Q: The target is a transcriptional regulator from Brucella, possibly just one domain of it: MRDNTTKFHDILTRYKQVMAEVEQLTLTGRQIKFVRNELGESQMAFAERIGSTQVSVFRAEEKKEKLCTGLIVLTCLAAAEELGFDIPSDETLRDPVGE

The starting nanobody, numbered sequentially, is: QVQLVESGGGLVQAGGSLRLSCAASGRTFYGLPMGWFRQAPGKEREIVGAIIGNNGSTYYADSVRGRVTISRDYAQNTVYLQMNSLKPEDTAVYYCAAISLLSLGLPITEENVKYWGQGTQVTVSS

Folding the sequences together gives this model.
Amino acid sequence: MRDNTTKFHDILTRYKQVMAEVEQLTLTGRQIKFVRNELGESQMAFAERIGSTQVSVFRAEEKKEKLCTGLIVLTCLAAAEELGFDIPSDETLRDPVGE
Amino acid sequence: QVQLVESGGGLVQAGGSLRLSCAASGRTFYGLPMGWFRQAPGKEREIVGAIIGNNGSTYYADSVRGRVTISRDYAQNTVYLQMNSLKPEDTAVYYCAAISLLSLGLPITEENVKYWGQGTQVTVSS
């Protein structure tokens, strides 16, 4: 029992480390939408891939220039890494500048 | 094709400072981890440090903690290693590395490097 408690504590420690590092990974809503379009996936298909909902993907993308974190961001960065494409800066993805 | 090109190496006196640069081409690696390794003569290549997230989160090996700073300039597609209070034992070839996301939550080792630079020599004289 004590050995199982130690193993559980080690797992939670590793989990906390991973989650802290994931929270350092950010993308804007526009960048998330860019990645989904590069994958050629609907919001629903993308949501199913990450264990989320279409509404959650929609809301993340609607943040536009605002930062998102969490699993959706990790998934986008992992896709870029695996498929070898760049995610442009948010500045590059902005609509034409209004004065 | 991806290339990582280090520069800024050279000879420096102990106690001095040096800034290494790593210019990336072929990809920007936006939001992906980048870092620095070094290999001293007759020794294994070891991690110096890495910049993990685009919020500036960093990791440094104990042997250099407090003496080095890693920073990143996305507009120049360049990663920097600022080294201060240099010691003769810092003499090594320094390599820029593009690090896989598989390193999250784990010690960063060379097995997690996807792309290496050619290396730049740093020599610290006493």

A: All structures and effects on binding here are a model's predictions, not measurements.

Q: What do G53Y in CDR2 and L101Q in CDR3 do?

A: Computed binding goes down. Binder G53 only grazes target L25, but L101 lies against helical target residues L77, A78 and E81. Polar glutamine may suit this largely nonpolar patch poorly, though the variant cannot be placed reliably and either substitution could be responsible.

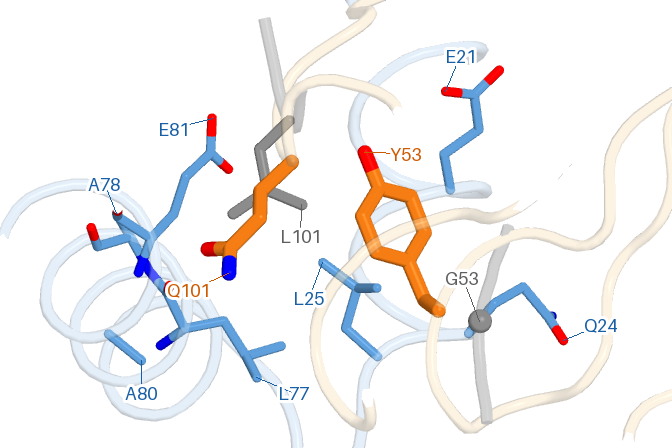
L101Q and G53Y overlaid on the earlier pose near target L25, L77 and E81, with old side chains gray, new ones orange and target residues blue. Dashes in these pictures mark polar contacts in a single prediction; a bond that most other predictions lack is treated as absent in the text.

Q: And Y30T, G53S, N55L and S103A?

A: The variant is inferior by the score, and its placement is uncertain. Of these binder residues, only Y30 in CDR1 has substantial contacts, with target L27 and Q31. Threonine has less reach, but its effect is not isolated.

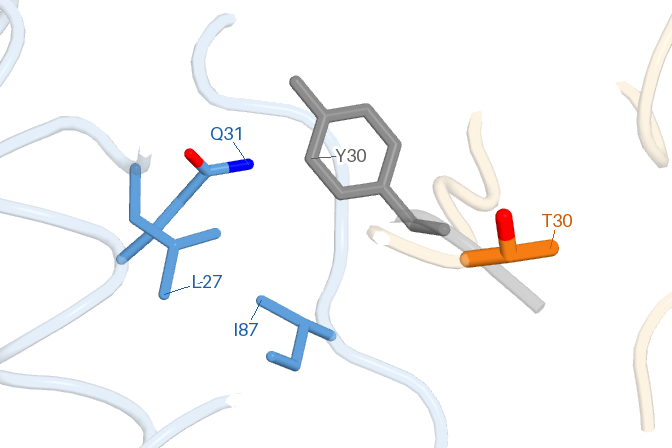
Y30T beside target L27, Q31 and I87.

Q: What about N55L with S57N, both in CDR2?

A: The pair is predicted to destabilize the complex. Binder S57 rests against target Q24, which N55 brushes. With no dependable pose for the variant, the contacts offer no explanation.

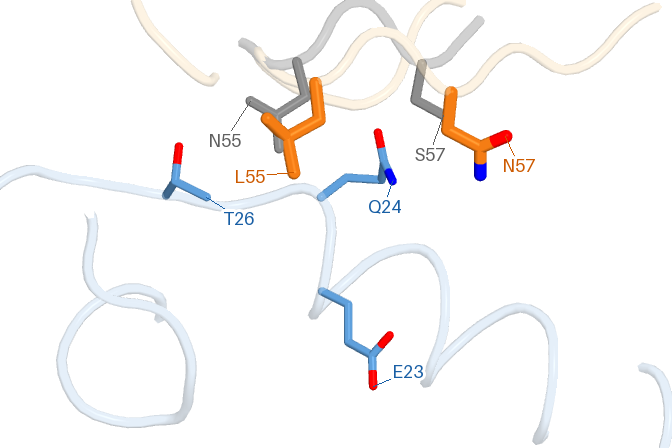
N55L and S57N near target E23, Q24 and T26.

Q: How do T28L and S100F fare?

A: This design is predicted to bind more weakly. Binder T28 hydrogen-bonds to target D86, and S100 to target E81. The pose is unresolved, but removing two hydroxyls beside carboxylates plausibly carries a cost.

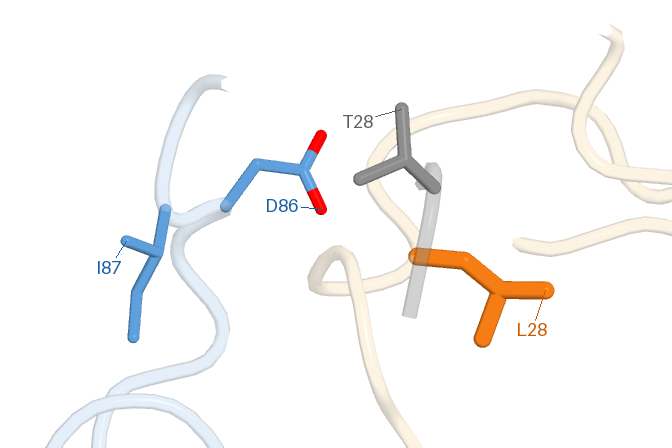
T28L overlaid on the earlier pose by target D86 and I87.

Q: What happens with L32P, L102R, L106R and K114R?

A: Computed binding goes up, making this the best design so far. Binder R102 forms a salt bridge with target E82, where leucine had no steady partner, so charge complementarity may help. Binder P32 keeps target L77 but leaves E81, while R114 still touches E81 without lysine's hydrogen bond to its backbone. Binder R106 stays against target R14, now bringing like charges together.

The pose also shifts: binder I52 meets target E21, and binder T28 loses its hydrogen bonds to target D86. No single substitution can take the credit.

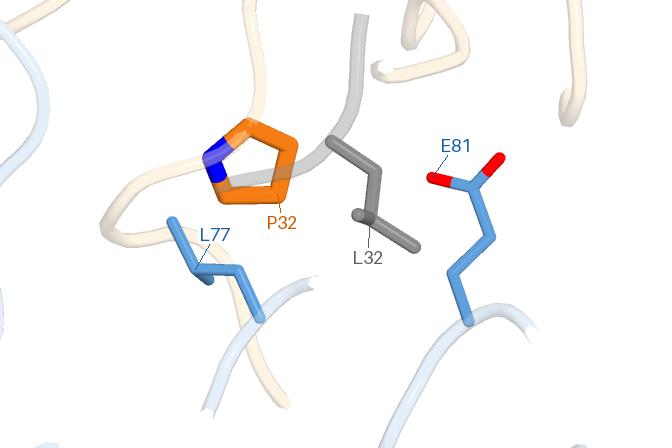
L32P beside target L77 and E81.

Q: On that new background, what about S57A, S100N, L104P and G105N?

A: They are predicted to destabilize the complex greatly, and no clear pose emerges. Binder S57 contributes little now, but S100 hydrogen-bonds to target E81, and L104 and the G105 backbone engage target E21. Proline and the loss of glycine could distort this part of CDR3.

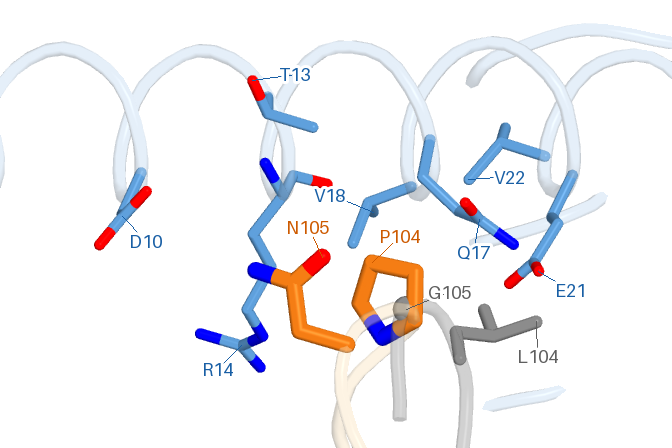
L104P and G105N overlaid on the earlier pose near target R14, V18 and E21.

Q: And G31I, P32R and S57D?

A: Computed binding falls sharply. Binder G31 skims target L25 and L77, P32 rests on L77, and S57 is marginal. Extra bulk and charge may fit badly against these leucines, though the new arrangement is uncertain.

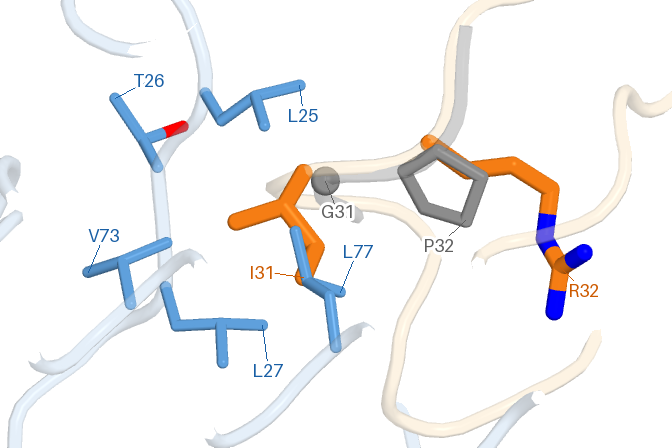
G31I and P32R overlaid on the earlier pose near target L25 and L77.

Q: What comes of F29W with G105A?

A: The result is far inferior by the score, with no trustworthy placement. Binder F29 only brushes target I87, while G105 bonds through its backbone to target E21. Even alanine might disturb that geometry, but the larger tryptophan could equally be the cause.

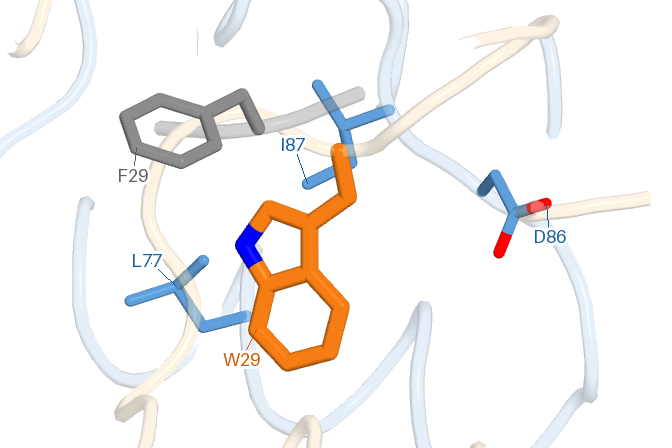
F29W near target L77, D86 and I87.

Q: How about G31D and N55D?

A: The variant is predicted to bind much more weakly. Its pose is unsettled, and both original residues touch the target only lightly. Binder D31 might put a charge against target L25 and L77, and D55 might be repelled by acidic residues around target Q24.

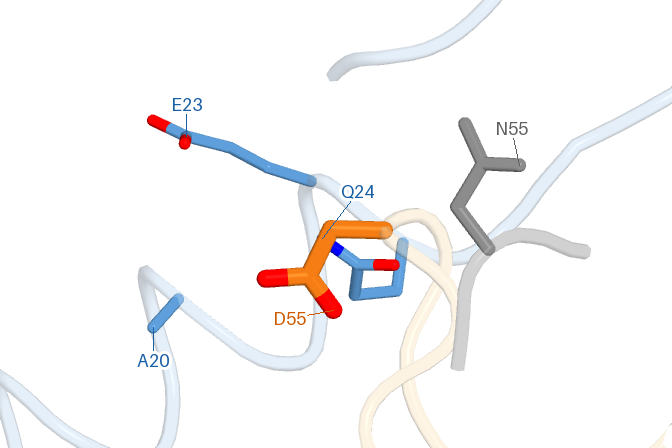
N55D overlaid on the earlier pose by target E23 and Q24.

Q: What do T28H, G31M, N55H and G105D give?

A: Computed binding drops steeply, without a reliable pose. Binder T28 touches target D86, while G31 and N55 make glancing contacts. Both glycines gain side chains, and binder D105 could repel target E21, the partner of G105.

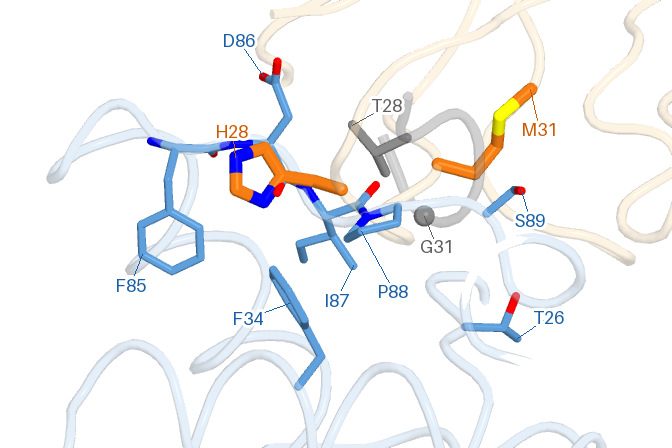
T28H and G31M overlaid on the earlier pose near target T26, D86 and I87.

Q: And R27E, T28L and I52Q?

A: These are predicted to destabilize the complex strongly. Binder R27 forms a salt bridge with target D86, which T28 also touches, and binder I52 lies against target E21. Charge reversal could turn attraction into repulsion, though the variant's contacts cannot be established.

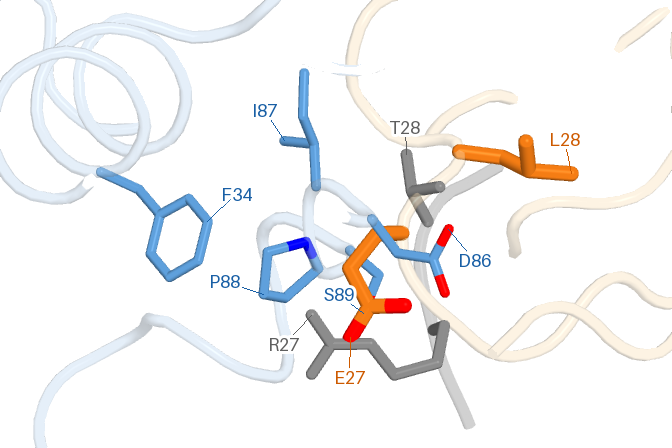
R27E and T28L overlaid on the earlier pose around target D86.

Q: What about R27P, I52Y, G56T and G105S?

A: By the score, this is much inferior. Proline cannot keep binder R27's salt bridge to target D86. The other substitutions enlarge binder positions 52 and 105 at target E21, and 56 near target Q24. Crowding is possible, but the pose is too uncertain to tell.

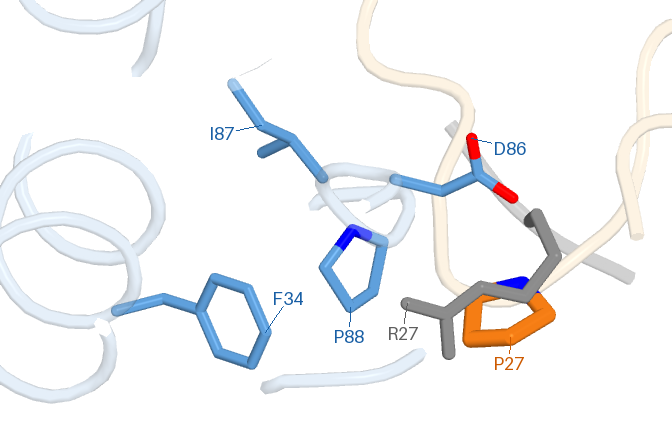
R27P overlaid on the earlier pose near target D86 and I87.

Q: How does L101H with G105Q do?

A: Computed binding goes far down, leaving no convincing pose. Binder L101 nestles among target L25, L77, A78 and E81, where histidine may be too polar. Binder G105, at target E21, has been replaced in several losing variants, though never alone.

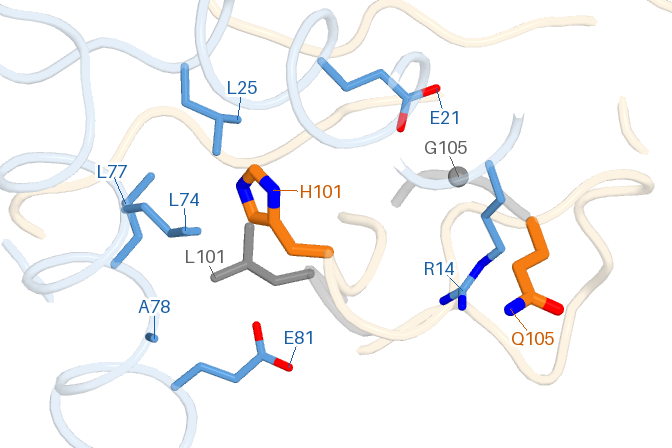
L101H and G105Q overlaid on the earlier pose near target E21, L77 and E81.

Q: What do P33I in CDR1 and I108P in CDR3 do?

A: The design is predicted to bind much more tightly and becomes the best design so far. Binder position 33 loses its faint contact with target L25, and 108 has no steady partner before or after. Elsewhere, binder T28 gains a hydrogen bond to target T92, and binder F29 meets target D86. The substituted residues' contacts do not explain the gain; removing one proline and adding another may reshape the loops.

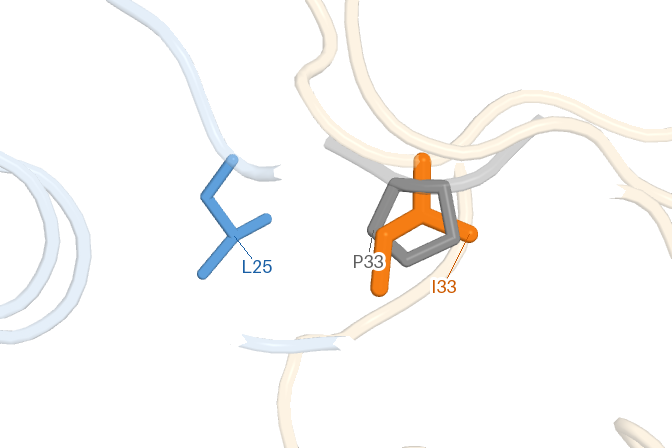
P33I near target L25.

Q: From there, what about Y30L, N54K and R114K?

A: The variant is far inferior by the score. Binder Y30 hydrogen-bonds to target T26, touches L27 and pairs backbones with I87; leucine keeps none of this. Binder N54 rests on target L67, which lysine only grazes, and the salt bridge from binder position 114 moves from target D86 to E81. CDR1 rearranges, with T28 leaving target T92 for D86 and R27 bonding to the target S89 backbone. These gains seem not to cover the losses.

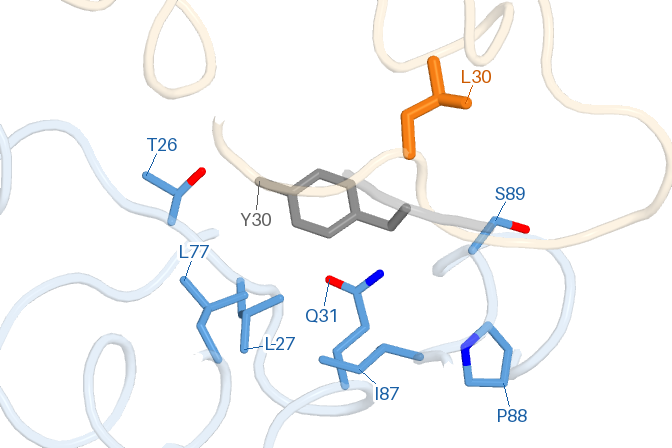
Y30L near target T26, L27 and I87.

Q: And F29T, Y30S and L101Y?

A: They are predicted to stabilize the complex and are kept. Binder Y101 retains leucine's contacts with target L77, A78 and E81, including the backbone hydrogen bond. It gives up target L25 but reaches L74 and hydrogen-bonds to E82. A ring tipped with a hydroxyl plausibly suits this nonpolar patch with its acidic rim.

Binder S30 loses tyrosine's contacts, but T29, replacing a phenylalanine that touched target D86, takes over the backbone bond to target I87. That may be why losing Y30 is tolerable here. Binder T28 again trades target T92 for D86, and binder R27 bonds to the target S89 backbone.

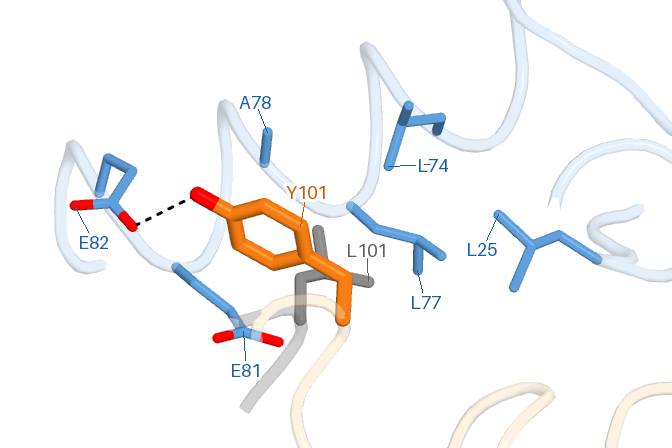
L101Y among target L74, L77, A78, E81 and E82.

Q: Which design is best overall?

A: The one carrying F29T, Y30S, L32P, P33I, L101Y, L102R, L106R, I108P and K114R. It is predicted to bind much more tightly than the start, with a confidently modelled interface: QVQLVESGGGLVQAGGSLRLSCAASGRTTSGPIMGWFRQAPGKEREIVGAIIGNNGSTYYADSVRGRVTISRDYAQNTVYLQMNSLKPEDTAVYYCAAISYRSLGRPPTEENVRYWGQGTQVTVSS

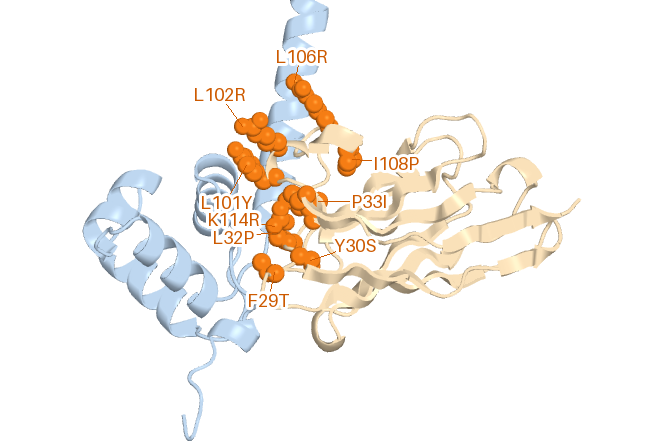
The final complex, with the target pale blue, the binder pale orange and substituted side chains as orange spheres.

Q: What does this target want from a binder?

A: The predictions favor a leucine or tyrosine at binder 101 against target L77 and A78, with polar partners for target E81 and E82: serine at binder 100 and arginines at 102 and 114. They favor nonpolar residues at binder 32, 33, 52 and 104 around target L25, glycine at 105 beside target E21, and a CDR1 backbone that hydrogen-bonds to target loop residues I87 and S89.

They disfavor variants that replace binder G31 or G105, put glutamine or histidine at 101, or add acids near the target's own acidic residues. Because every step combines substitutions, each of these preferences remains an inference.